The binder in this run covered a stretch of 2-dehydro-3-deoxy-phosphogluconate aldolase from Zophobas morio made up of helices, a short strand and the loops around them.

Target sequence: MSNIQKHFEEFSKSKISVIVRTNDYDHALKIIEGSAKGGIKFVEITLTIPNALKLIKEATTKFPDLAIGAGTVMNIAEAKESLEAGATYLVSPICDLELLR

Starting nanobody: QVQLVETGGGLVQAGGSLRLSCAASGRTFFLPGMAWFRQAPGTEREFVALIRFNGRTKYADSVKGRFVISRDNDKNMAYLQMNSLKSEDTAIYYCGAEEVPIITGGGIGGNHDYWGQGTQVTVSS

Every structure and every effect on binding here was a computational judgment from a modelled interface, and none was measured. Numbering runs sequentially along each chain, with no antibody scheme. Mutations always refer to the binder, and each candidate was compared with the incumbent, the best design up to that point.

The starting nanobody had no reliable modelled placement, so its residues had no known partners. The first candidate made from it was Asn54Phe + Ile103Asn, in CDR2 and CDR3. It ranked worse and also lacked a credible pose, leaving no contacts to explain the drop.

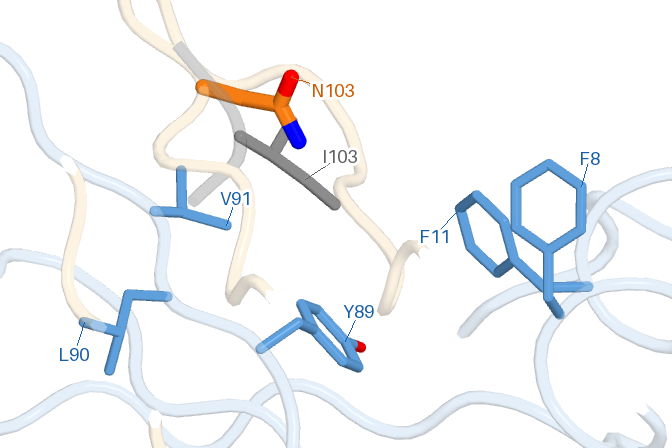
Ile103Asn near target Phe8, Phe11, Tyr89, Leu90 and Val91, with the old side chain gray, the new one orange and target residues blue. Dashes in these pictures mark polar contacts in a single prediction; the discussion ignores those that don't recur across predictions.

Lys58Gln removed a positive charge from CDR2. The ranking was essentially unchanged, and the placement stayed uncertain.

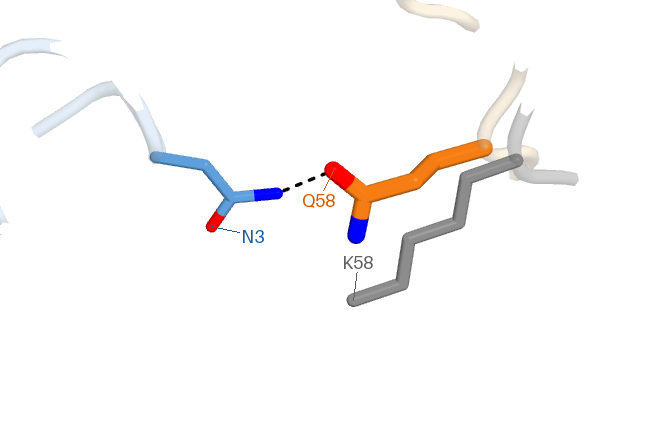
Lys58Gln with target Asn3.

Arg52Thr + Gly110Trp shortened a CDR2 side chain and added a bulky ring to CDR3. The pair was predicted to diminish binding, though without a trustworthy pose I could not say why.

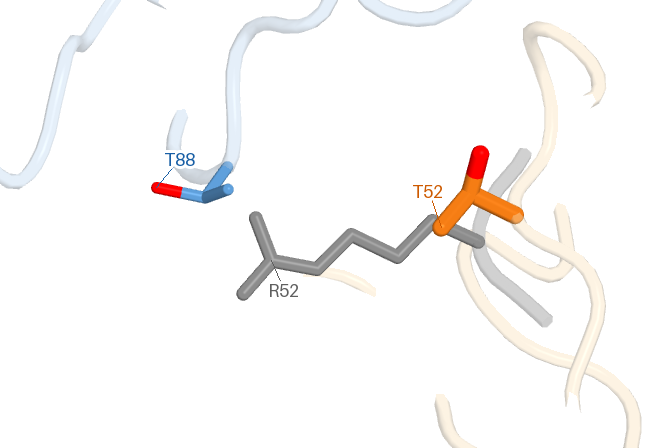
Arg52Thr with target Thr88.

Asn111Tyr + Asp113Tyr replaced two polar CDR3 residues with aromatics. This candidate ranked level with the incumbent and still had no definite position on the target.

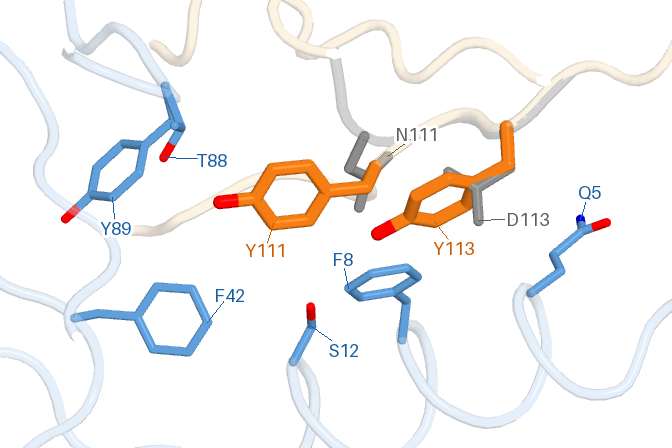
Asn111Tyr + Asp113Tyr, with the old binder laid onto the new pose, near target Gln5, Phe8, Ser12 and Tyr89.

Arg52Glu reversed a charge in CDR2. Predicted binding hardly moved, which said little about the position while neither design docked convincingly.

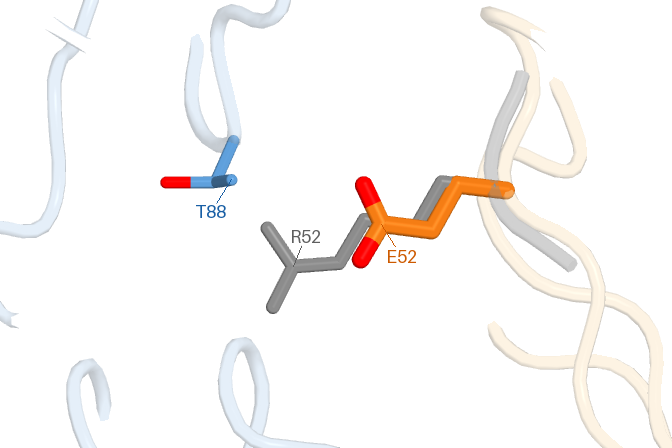
Arg52Glu with target Thr88.

Pro101Phe exchanged a rigid CDR3 residue for an aromatic one. It ranked about the same, with the pose unresolved.

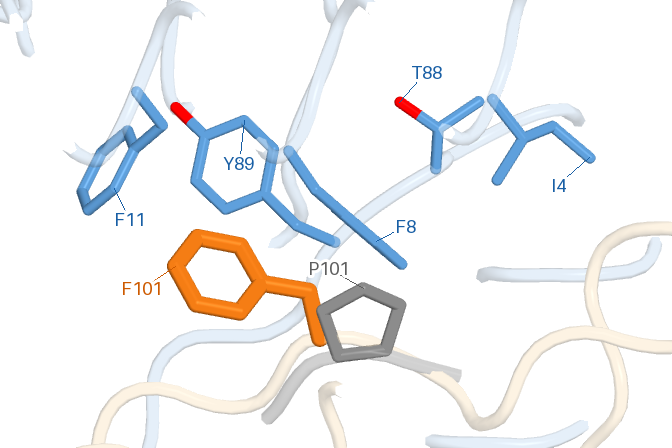
Pro101Phe among target Ile4, Phe8, Phe11, Thr88 and Tyr89.

Glu98Arg reversed the charge at the base of CDR3, where the glutamate had no assignable contacts. It was predicted to boost binding greatly and became the incumbent. The nanobody now had a well-defined pose, with Arg98 lying against target Gln5 and Phe8. Arginine offers a long aliphatic stem and a hydrogen-bonding tip, which probably suited this mix of polar and aromatic surface. Nearby target Glu10 may also have disfavored the original negative charge.

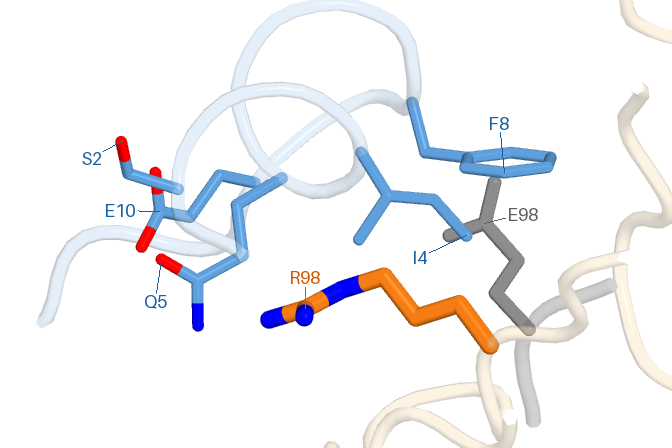
Glu98Arg with target Ser2, Ile4, Gln5, Phe8 and Glu10.

Next came Phe29Trp + Gly105Pro. In CDR1, Phe29 had rested against target Ile76, Glu98 and Arg101, while Gly105 in CDR3 grazed target Ser92. The candidate ranked worse. Trp29 contacted target Ile76 and Lys80, Pro105 met target Pro93, and binder Arg27 reached target Arg101. However, CDR2 lost its contacts with target His7 and Glu84, including a hydrogen bond from Lys58. Those losses may have outweighed the gains, but neither mutation could be singled out.

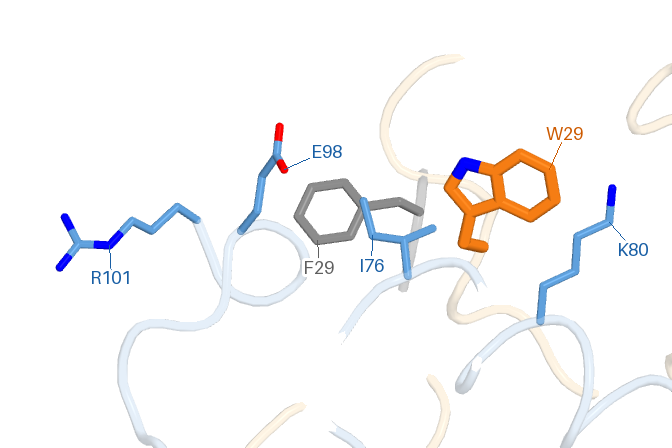
Phe29Trp with target Ile76, Lys80, Glu98 and Arg101.

Ile102Thr altered a CDR3 residue nestled against target Leu90 and Leu97. Predicted binding diminished sharply, and the pose was no longer dependable. Threonine is branched like isoleucine but smaller and polar, so it likely made a poor partner for the leucines.

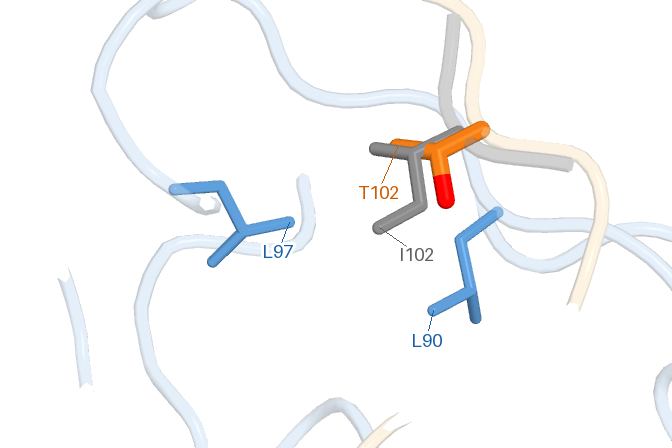
Ile102Thr with target Leu90 and Leu97.

Gly33Ile + Ile108Pro changed a CDR1 glycine that brushed target Phe8 and a CDR3 isoleucine that leaned on target Phe11 and Lys13. It ranked far worse, with no reliable docking left. Proline might have distorted the loop, but the pairing left the cause open.

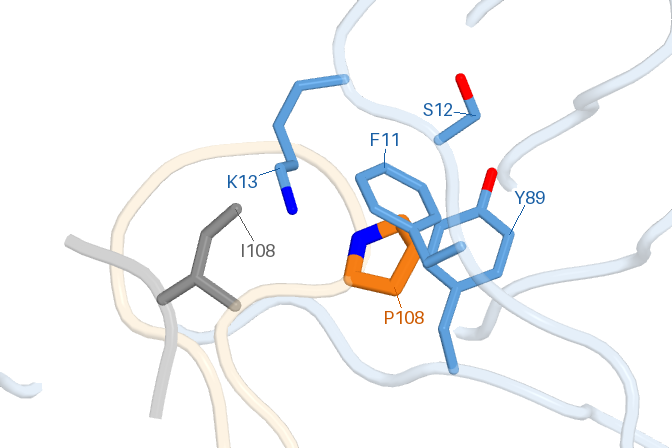
Ile108Pro, with the variant laid onto the earlier design's pose, near target Phe11, Ser12, Lys13 and Tyr89.

In Arg52Glu + Pro101Trp, the old arginine had only skimmed target His7, Phe8, Glu9 and Thr88. The proline had sat against target Phe11 and Tyr89 and shared a backbone hydrogen bond with target Leu90. The pair was predicted to diminish binding severely, and the model could no longer place the nanobody. Tryptophan may have disrupted that backbone pairing, or Glu52 may have been repelled by target Glu9.

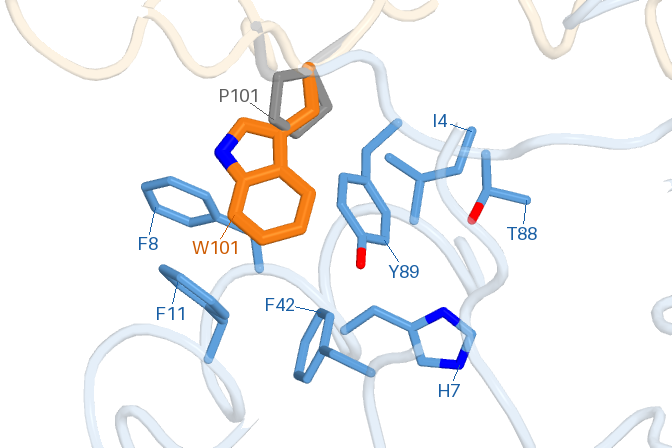
Pro101Trp surrounded by target residues including Phe8, Phe11, Thr88 and Tyr89.

Leu50Met + Arg56Phe changed two CDR2 residues: Leu50 had contacted target His7 and Phe8, and Arg56 had lightly touched target Thr60. This one ranked worse. Neither replacement held a steady contact, and the pose shifted. Binder Phe30 and Arg52 gained contacts, but binder Lys58, Ile108 and Asp113 lost theirs with target His7, Phe11 and Ile4, respectively. The branched leucine may have seated CDR2 better than a flexible methionine could, although it was not tested separately.

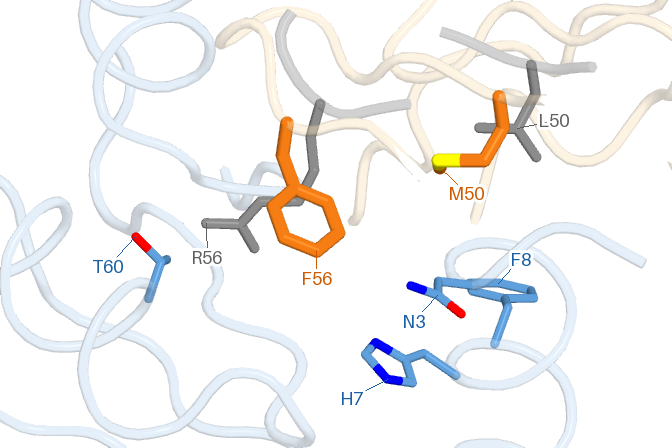
Leu50Met + Arg56Phe with target Asn3, His7, Phe8 and Thr60.

Pro32Leu + Gly33Ile changed CDR1 neighbors, the proline having no steady partner and the glycine just reaching target Phe8. The candidate ranked better and took over as incumbent. Leu32 stayed off the target, while Ile33 pressed against Phe8. Binder Phe30 gained target Ile76, Lys80 and Leu83, whereas binder Phe29 let go of Ile76, and Val100 and Ile102 let go of target Leu90. Extra hydrophobic cover for Phe8 and a reshaped loop were both plausible causes. Since Gly33Ile had also been in a much poorer candidate, its value may have depended on the accompanying mutation.

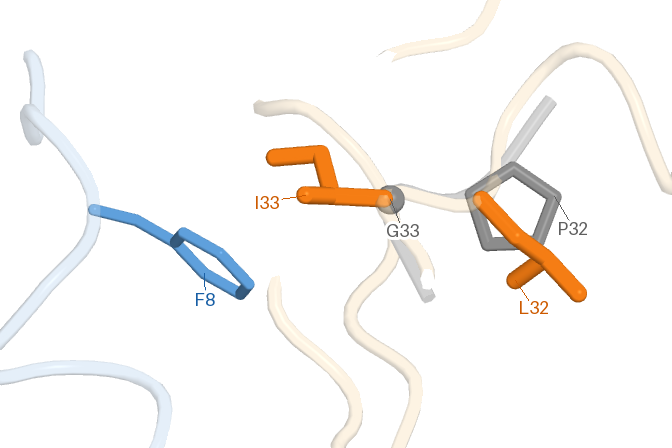
Pro32Leu + Gly33Ile with target Phe8.

Ile108Pro was then tried alone, at a residue now touching target Lys13. The ranking stayed roughly where it was, and the incumbent was kept. Pro108 made no lasting contact, but binder Leu31 picked up target Leu100, perhaps in compensation. Proline alone therefore did not reproduce the earlier collapse, at least on this background.

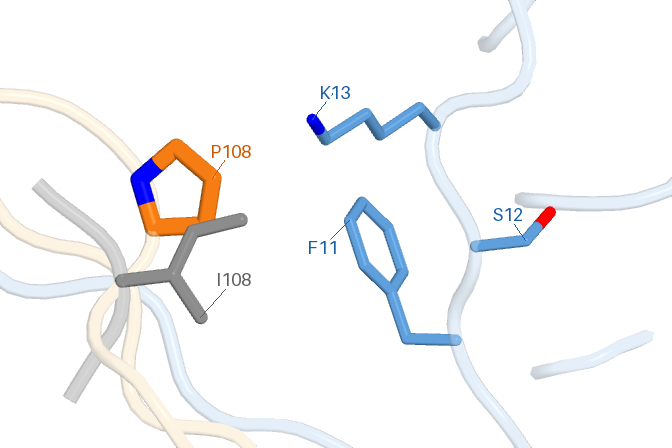
Ile108Pro with target Phe11, Ser12 and Lys13.

Phe29Trp was also tried alone, with Phe29 by now making no consistent target contact. It was predicted to boost binding and was carried forward. Trp29 had no steady partner either. Elsewhere, binder Ile102 gained target Leu100 and Asp113 gained target Ile4, while Arg98 left target Phe8. The benefit was presumably indirect, perhaps through CDR1 shape. The earlier, poorer Trp29 candidate had differed in both its CDR1 background and its Gly105Pro.

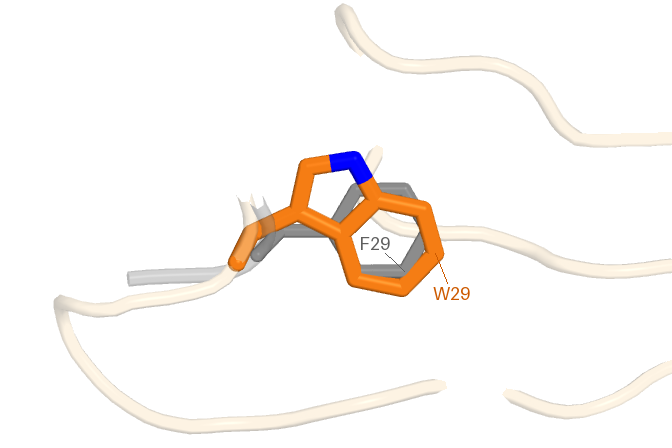
Phe29Trp, with no target residue close enough to be drawn.

Ile108Pro was applied to this incumbent, in which the isoleucine lay against target Ser12 and Lys13. Here it ranked worse. Pro108 only grazed target Phe11. Binder Arg98 and Asp113 lost their hydrogen bonds to target Ser2, and framework Trp115 lost target Asn3. Proline's backbone restriction may have unsettled the base of CDR3, at a cost that depended on the surrounding sequence.

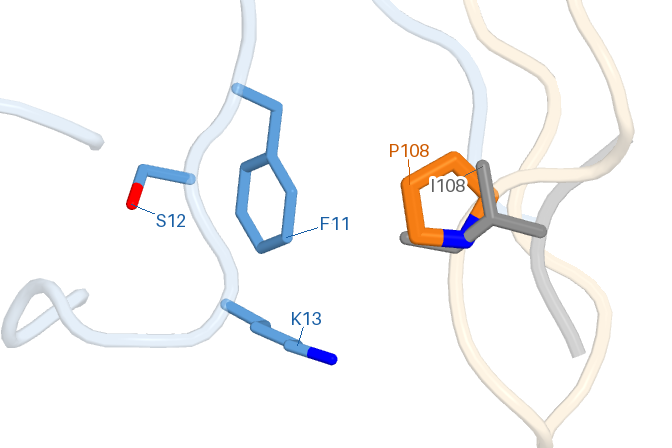
Ile108Pro beside target Phe11, Ser12 and Lys13.

Glu99Arg reversed a CDR3 charge that had formed a salt bridge with target Arg101. Predicted binding was about the same, so the incumbent stayed. Arg99 hydrogen-bonded to the backbone of that target arginine instead, while binder Arg56 and Ile108 lost contacts with target Pro64 and Ser12. The salt bridge appeared to be replaceable.

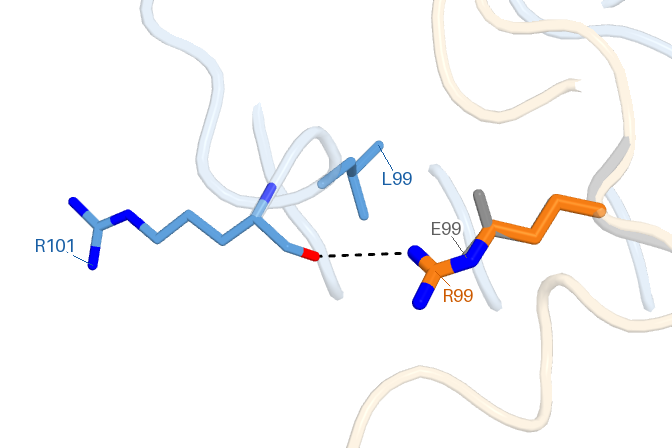
Glu99Arg with target Leu99 and Arg101.

The best design overall was Phe29Trp + Pro32Leu + Gly33Ile + Glu98Arg, which ranked far better than the start and had a confidently modelled interface.

Final sequence: QVQLVETGGGLVQAGGSLRLSCAASGRTWFLLIMAWFRQAPGTEREFVALIRFNGRTKYADSVKGRFVISRDNDKNMAYLQMNSLKSEDTAIYYCGAREVPIITGGGIGGNHDYWGQGTQVTVSS

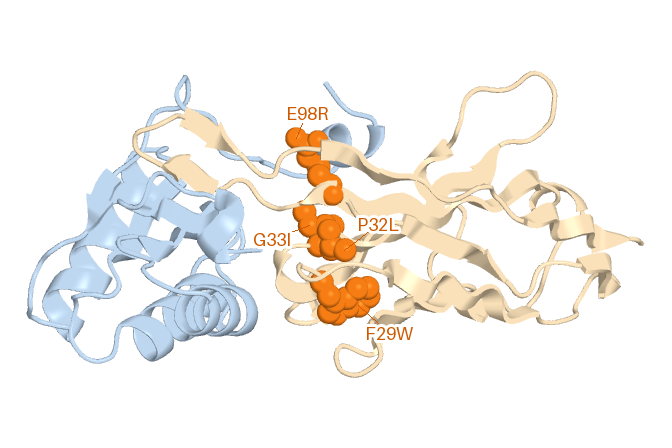
The whole final complex, with the target pale blue, the binder pale orange and side chains that differ from the start as orange spheres.

For this target, the predictions favored arginine over glutamate at binder position 98 above all. In the final model it hydrogen-bonded to target Ser2 and Gln5 and formed a salt bridge with target Glu10. They also favored a hydrophobic CDR3, with Ile102 against target Leu97 and Leu100, and Pro101 and Ile103 pairing through their backbones with the target strand at Leu90 and Ser92.

Around that core, binder Ile33 and Leu50 covered target Phe8, Lys58 held target His7, and Phe30 lay against target Ile76 and Lys80, though the evidence did not establish what each contributed. Leu32 with Ile33, and then Trp29, were the preferred CDR1 residues, while position 99 tolerated either charge.

The clearest thing to avoid was a small polar residue at binder position 102. Proline at 108 never helped, and Gly105Pro, Leu50Met + Arg56Phe and Arg52Glu + Pro101Trp deserve caution, with the caveat that these were disfavored only as part of double mutants.